# Shaping an antibody interface against antitoxin YwqK

The starting design was an antibody Fv directed at antitoxin YwqK from Vibrio.

Target sequence, possibly a single domain of the protein: MIMRVTEEELEFEDDALIYNGGLFTGVVFSTYSNGTLREEHSYVNGFLEGKCKEWHENGQLSKEWTQCSGNNSMLISQWYENSTCKSRGTYEHGVELNYIEWDKNGHLIEERELEVGSNLHQYLEKMRKLSAR

Starting design: VH: DVQLQESGPSLVKPSQTLSLTCSVTGDLIVVDSWSWIRKFPGNRLEYMGYVNYQIVSYYNPSLKSRISITRDTSKNQYYLDLNSVTTEDTATYYCANRKLVYWGQGTLVTVSA VL: DIVLTQSPATLSVTPGNSVSLSCRASQSVSKNLHWYQQKSHESPRLLIKYASTLESGIPSRFSGSGSGTDFTLSINSVETEDFGMYFCQQRRPPPATFGGGTKLEIK

This is the structural model for those sequences.
């Protein structure tokens, strides 16, 4: 059975979530004032890992990703309250690799790619080397 | 050394959205979690929330219905959006890292008709 | 929310004397209690983290003690540069909260 708790039931030690004196494994959720789900974030041993979802107040999914251990590559998708796609971005070690955003009618608003040679790209390459062991 | 600088409007009308930017120099924002704090007239401090290094935001429950904290790692900036402001949102706004070791200078935002 | 109650609200002291500032939490925060100084027109400055650990670069005349609900910031031999506001702060459990502050002023 997956443990489900609210933020009020948790303690923190630095960035790690603590429940009943130990590192938390389970799902942290919150609700809007009308009682509908706002977010569900999965944790393992005190840190984000696994499925993460967020919703608009009308119950439509607003954001979704799967948090990977070691901050490896992640796809983050977002939607408008009318369920049309708002954005997609890929991330590695917290660095945005690419990002694309549309308006509610599906027209492109913005597109970004990580600049080769930038400080952020150099940080990413450093982290990739450390991860490769 | 890490330095933080708030920027944005000093005057906002009631019912509008207050939007602030924190520019960070001296380190990449991807390595830390970043917060917003405000100080009301009368010296009361309120921790508003933060965006963590894993791009998840955490908000003070008192503000949760109208606050958004986001980041843009390519600009090395993070942002505060506070919707539907009233005169009670008049305060000095600070950006800081999550552990509140590095602080910006603060920016006074007045909400007035 | 955790309420942090600081006392006294104002503390008048002659430079050279020592003082203690109190912070009381509405429920246990263990050692997760931090102290900040804020002078006029400046940003807060971290003095003490985790109840008793002196932040790097802070003069040794500052010290902190306490655990659970009762915490004290002590300043031995107050200097003229020490006048200003002092806040306690906790981040666990969320949301993070601050005390109402103690004003340290010249007697």

Residues are numbered sequentially along each chain, without an antibody numbering scheme. All structures and binding effects here were computed and would need testing by experiment.

The heavy chain made most of the contacts. Its CDR-H1 residues Leu28, Val30 and Val31 gathered around target Tyr123, CDR-H2 lay against target Leu48, and Arg98 in CDR-H3 formed a salt bridge with target Asp15. Light-chain Arg92 and Pro94 met target Phe12 and its surroundings. Each design below was compared with the parent sequence, meaning the best one up to that point.

## 1. Heavy-chain V31N

V31N ranked worse than the parent sequence. Val31 had rested against target Tyr123, whereas the mutant could not be placed reliably. A polar amide probably suited that aromatic ring less well than valine did.

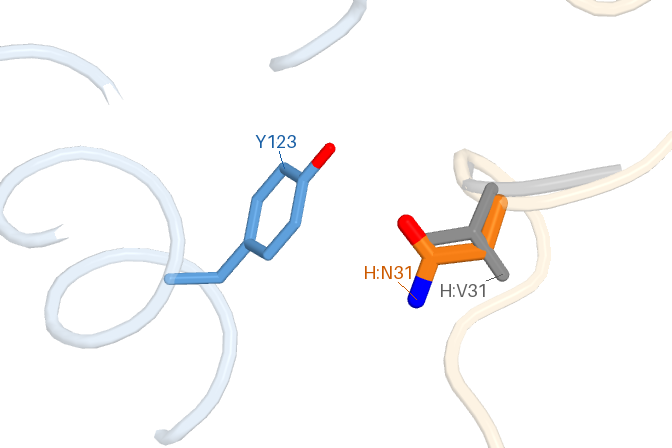
Heavy-chain V31N overlaid on the earlier design's pose, with the old side chain gray, the new one orange and target Tyr123 blue. Dashes in these pictures mark polar contacts in a single prediction; the discussion ignores those that don't recur across predictions.

## 2. Light-chain R92I

R92I scored about level with the parent sequence. In CDR-L3, Arg92 had lain along target Glu11, Phe12 and Glu13 and hydrogen-bonded to the Phe12 backbone. Isoleucine kept only the packing with Glu11 and Phe12, suggesting that the charge was dispensable.

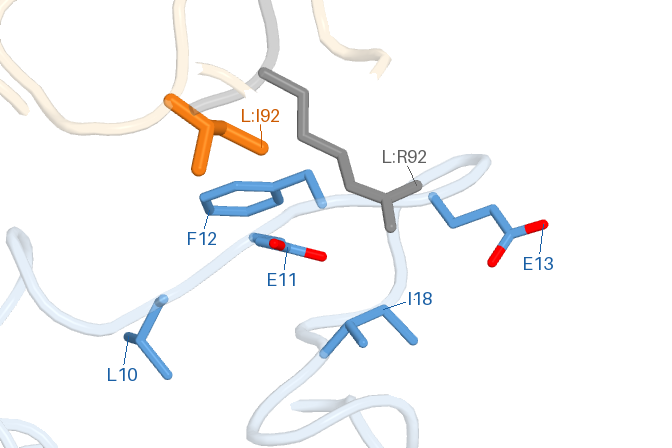
Light-chain R92I beside target Glu11, Phe12 and Glu13.

## 3. Light-chain R92Y

R92Y scored below the parent sequence. Its binding position was uncertain, so no new contacts could be assigned. Since isoleucine was tolerated, the rigid ring was a likelier cause than the missing charge.

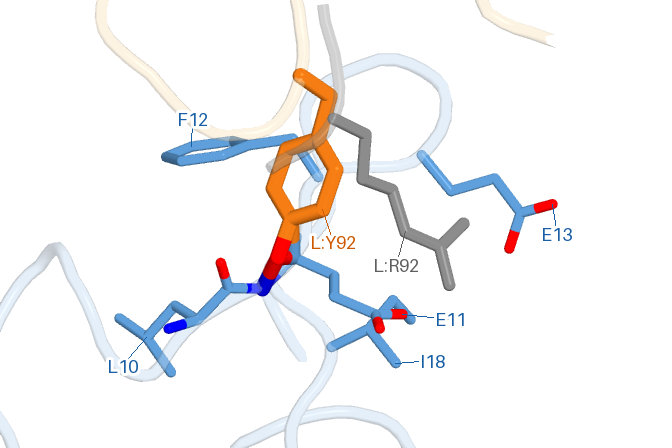
Light-chain R92Y with target residues Leu10 to Glu13 and Ile18.

## 4. Light-chain P94Y

P94Y was expected to be a stronger binder and became the parent sequence. Like proline, the tyrosine in CDR-L3 touched target Phe12, but its broader ring may have covered it better. The gain came despite heavy-chain Gln54 and Val56 losing contact with target Gln67 and Trp65, respectively.

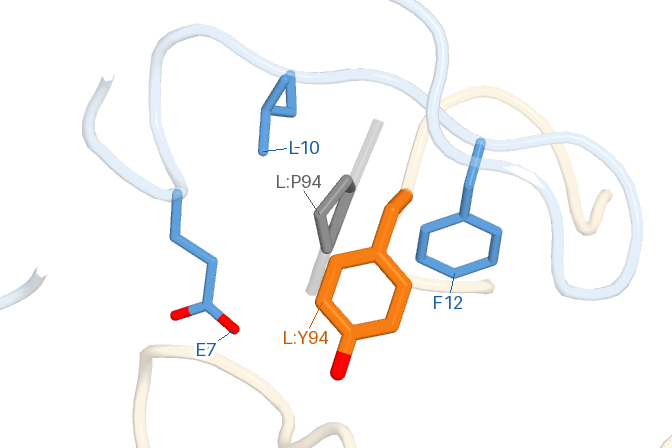
Light-chain P94Y near target Glu7, Leu10 and Phe12.

## 5. Heavy-chain Y53N

Y53N left the ranking essentially unchanged. Tyr53 in CDR-H2 had leaned on target Asp15, while asparagine only grazed target Gly94. Shifts elsewhere, including renewed contact between heavy-chain Val56 and target Trp65, may have offset the loss.

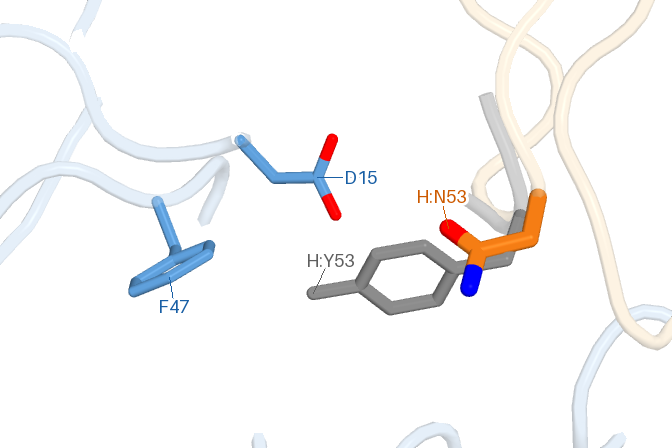
Heavy-chain Y53N with target Asp15 and Phe47.

## 6. Heavy-chain I55G

I55G ranked worse than the parent sequence. Ile55 in CDR-H2 had only brushed target Met74 and Ile76, and glycine held no lasting contact. The hydrogen bond to the target Gly94 backbone passed from heavy-chain Arg71 to Thr73, and other contacts formed, but these changes did not clearly explain the decline.

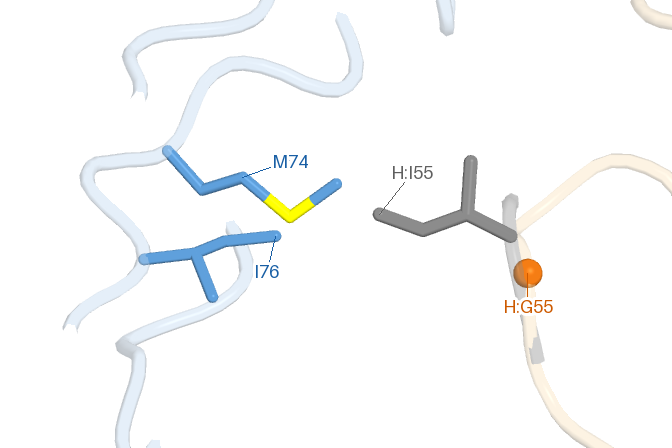
Heavy-chain I55G near target Met74 and Ile76.

## 7. Heavy-chain L28D

L28D scored far below the parent sequence. Leu28 had nestled against target Asn119, Leu120 and Tyr123, and with aspartate the model found no dependable arrangement. Burying a short, charged side chain on this largely nonpolar helical patch was probably costly.

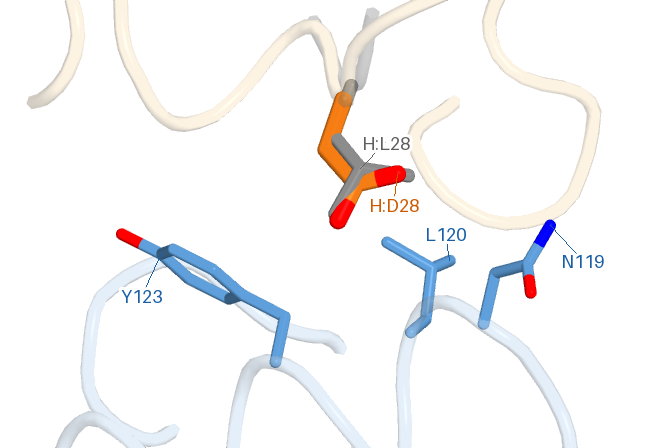
Heavy-chain L28D facing target Asn119, Leu120 and Tyr123.

## 8. Heavy-chain S33T

S33T was expected to be a weaker binder. Ser33 in CDR-H1 had made slight contact with target Asp15, which threonine did not maintain. Branching close to the backbone may have fitted poorly, although contacts gained in CDR-H2 left the explanation uncertain.

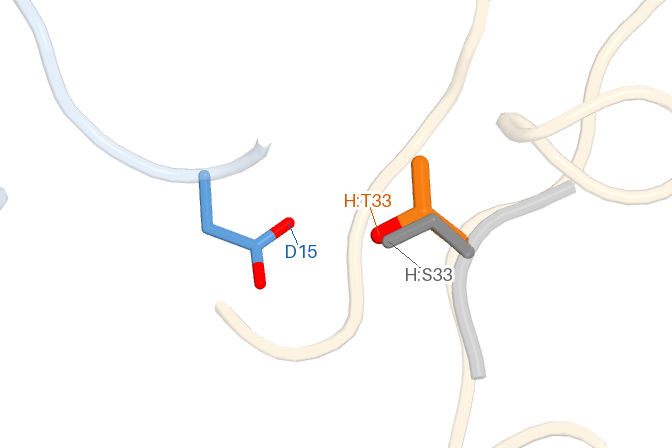
Heavy-chain S33T next to target Asp15.

## 9. Heavy-chain L28K

L28K ranked far worse than the parent sequence. Leucine's fit against target Asn119, Leu120 and Tyr123 again gave way to an unresolved binding position. With both charges faring badly, the patch appeared to need a hydrophobic partner.

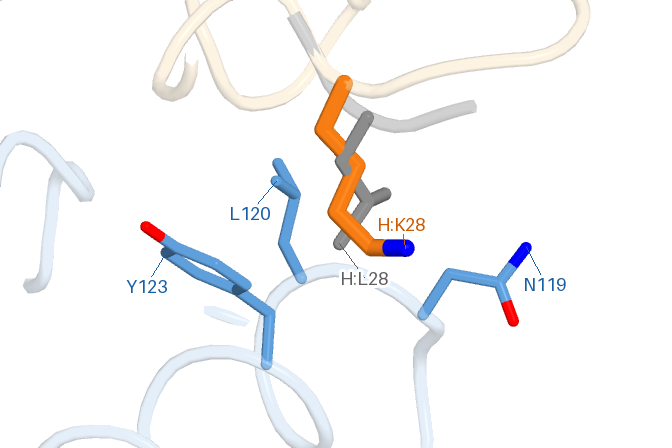
Heavy-chain L28K facing target Asn119, Leu120 and Tyr123.

## 10. Heavy-chain S33H

S33H scored about the same as the parent sequence, which was kept. Histidine turned serine's glancing contact with target Asp15 into packing and a hydrogen bond. The cost of stripping water from these polar groups may have cancelled the benefit.

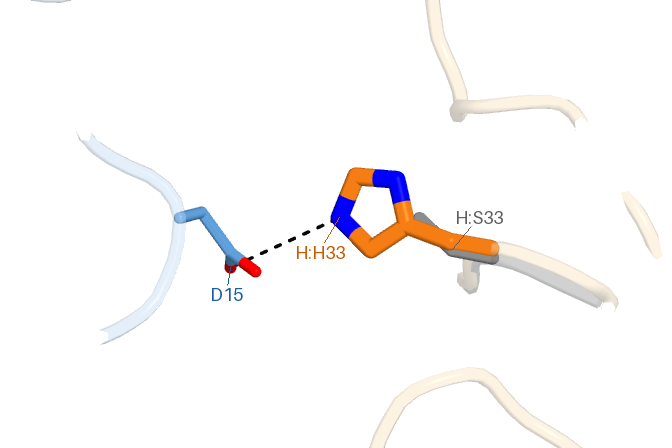
Heavy-chain S33H next to target Asp15.

## 11. Heavy-chain Y58F

Y58F scored above the parent sequence and was carried forward. Tyr58 in CDR-H2 had hydrogen-bonded to target Tyr43. Phenylalanine gave up that bond and settled against target Glu7 and Phe12, while the backbone of heavy-chain Ile67 gained a hydrogen bond to target Arg38. Ring packing seemed more valuable here than the hydroxyl.

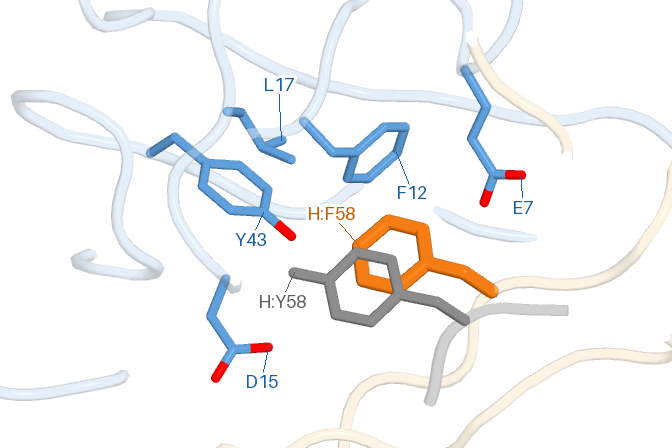
Heavy-chain Y58F among target Glu7, Phe12, Leu17 and Tyr43.

## 12. Heavy-chain Y50F

Y50F ranked better and became the new parent sequence. Tyr50 in CDR-H2 had scarcely reached target Phe12, but phenylalanine made full contact. Heavy-chain Phe58 also reached target Leu17, the Tyr59 backbone bonded to target Glu7, and Pro61 met target Glu8. Removing the hydroxyl apparently allowed a closer fit, outweighing a lost salt bridge between heavy-chain Lys64 and target Glu7.

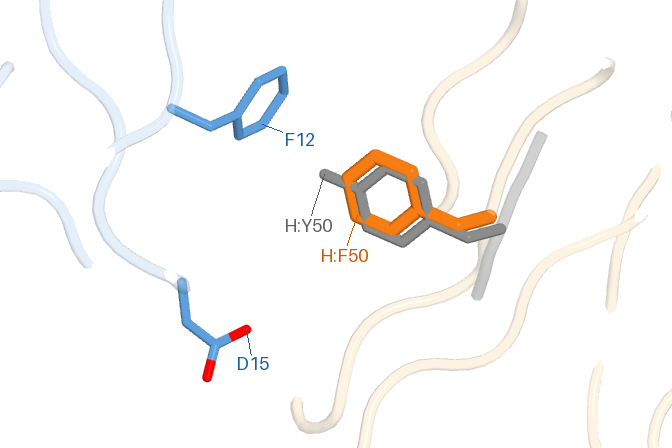
Heavy-chain Y50F near target Phe12 and Asp15.

## 13. Heavy-chain F58L

F58L was expected to be a much weaker binder. Leucine still touched target Glu7 and Phe12 but no longer Leu17, and nearby heavy-chain Val56, Tyr59 and Pro61 each lost a contact. Hydrophobicity alone seemed insufficient without the reach and flat face of a ring.

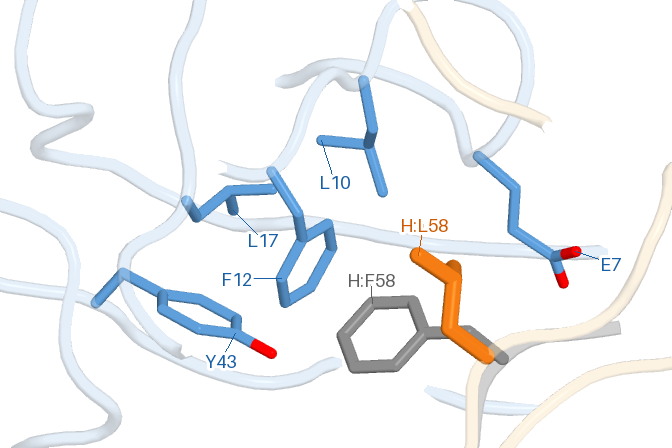
Heavy-chain F58L among target Glu7, Phe12 and Leu17.

## 14. Light-chain A96S

A96S made no appreciable difference to the ranking and was not retained. Neither alanine nor serine at this CDR-L3 position engaged the target consistently, so the added hydroxyl presumably had little to act on.

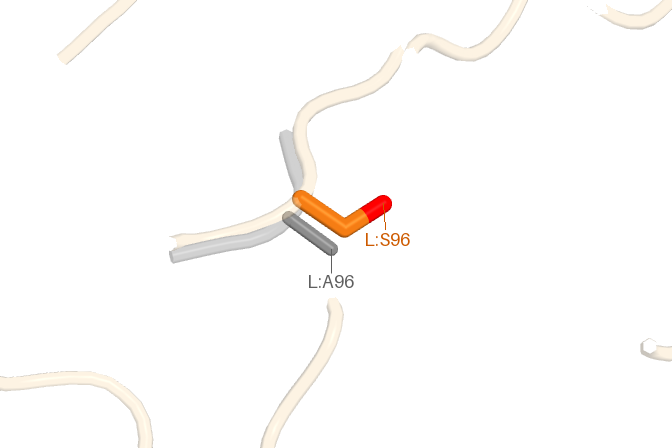
Light-chain A96S, with no target residue close enough to be drawn.

## 15. Heavy-chain I55G

I55G, now made alongside Y58F and Y50F, scored above the parent sequence and was adopted. Isoleucine had skimmed target Lys63, Met74 and Ile76. Glycine again had no stable contact, but framework Ser74 of the heavy chain came against target Glu96. The opposite result in design 6 suggested that the effect of a more flexible loop depended on the neighbouring residues.

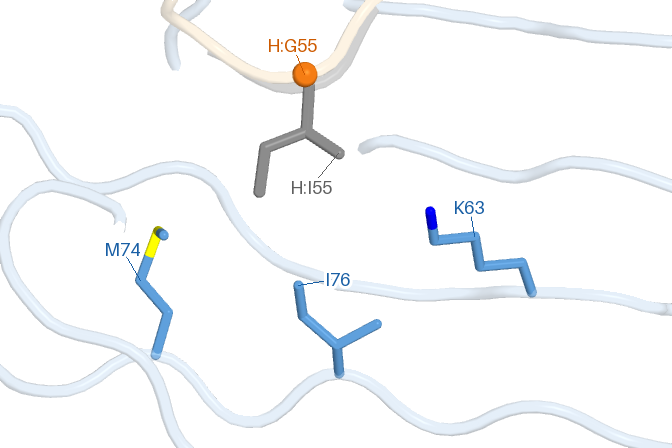
Heavy-chain I55G near target Lys63, Met74 and Ile76.

## 16. Heavy-chain F50Y

The reversion F50Y ranked far worse than the parent sequence. Contact with target Phe12 became marginal again, and heavy-chain Val56, Pro61 and Ile67 lost interactions. The salt bridge from heavy-chain Lys64 to target Glu7 returned without rescuing the design, supporting the inference that the hydroxyl hindered close packing.

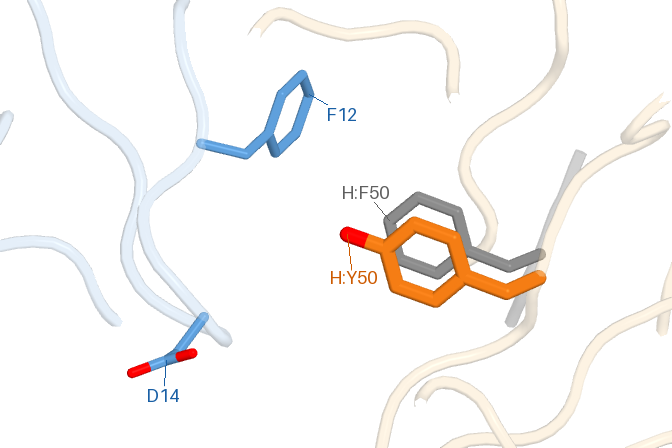
Heavy-chain F50Y near target Phe12 and Asp14.

## What the predictions favor

Design 15 was the best overall, combining light-chain P94Y with heavy-chain Y50F, I55G and Y58F. It ranked far better than the starting design, and its interface was predicted with confidence.

Final design: VH: DVQLQESGPSLVKPSQTLSLTCSVTGDLIVVDSWSWIRKFPGNRLEYMGFVNYQGVSFYNPSLKSRISITRDTSKNQYYLDLNSVTTEDTATYYCANRKLVYWGQGTLVTVSA VL: DIVLTQSPATLSVTPGNSVSLSCRASQSVSKNLHWYQQKSHESPRLLIKYASTLESGIPSRFSGSGSGTDFTLSINSVETEDFGMYFCQQRRPYPATFGGGTKLEIK

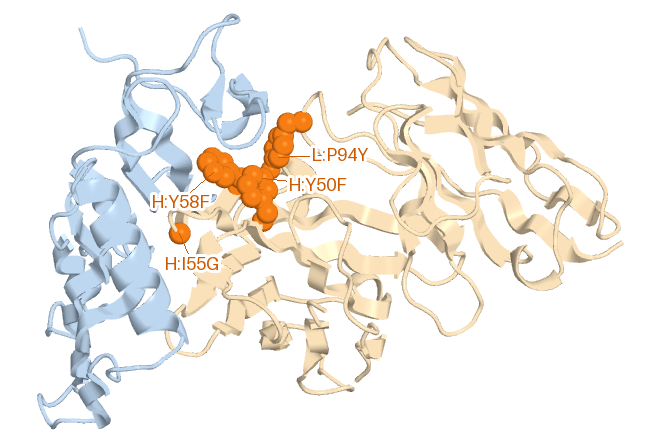
The final complex, with the target pale blue, the binder pale orange and the side chains changed from the start shown as orange spheres.

The predictions favored aromatic rings around target Phe12: phenylalanine at heavy-chain positions 50 and 58, and tyrosine at light-chain position 94, where it also hydrogen-bonded to target Glu7 in the final model. The helical patch around target Tyr123 favored hydrophobic residues, namely heavy-chain Leu28 and Val31. Heavy-chain Arg98 still paired with target Asp15, though it was never varied. Glycine at heavy-chain position 55 helped only once both phenylalanines were present.

On the heavy chain, the predictions argued against a charge at 28, asparagine at 31, threonine at 33, tyrosine at 50, and tyrosine or leucine at 58. On the light chain, they disfavored tyrosine at 92. Overall, this target appeared to reward close nonpolar packing more than an extra hydrogen bond or salt bridge.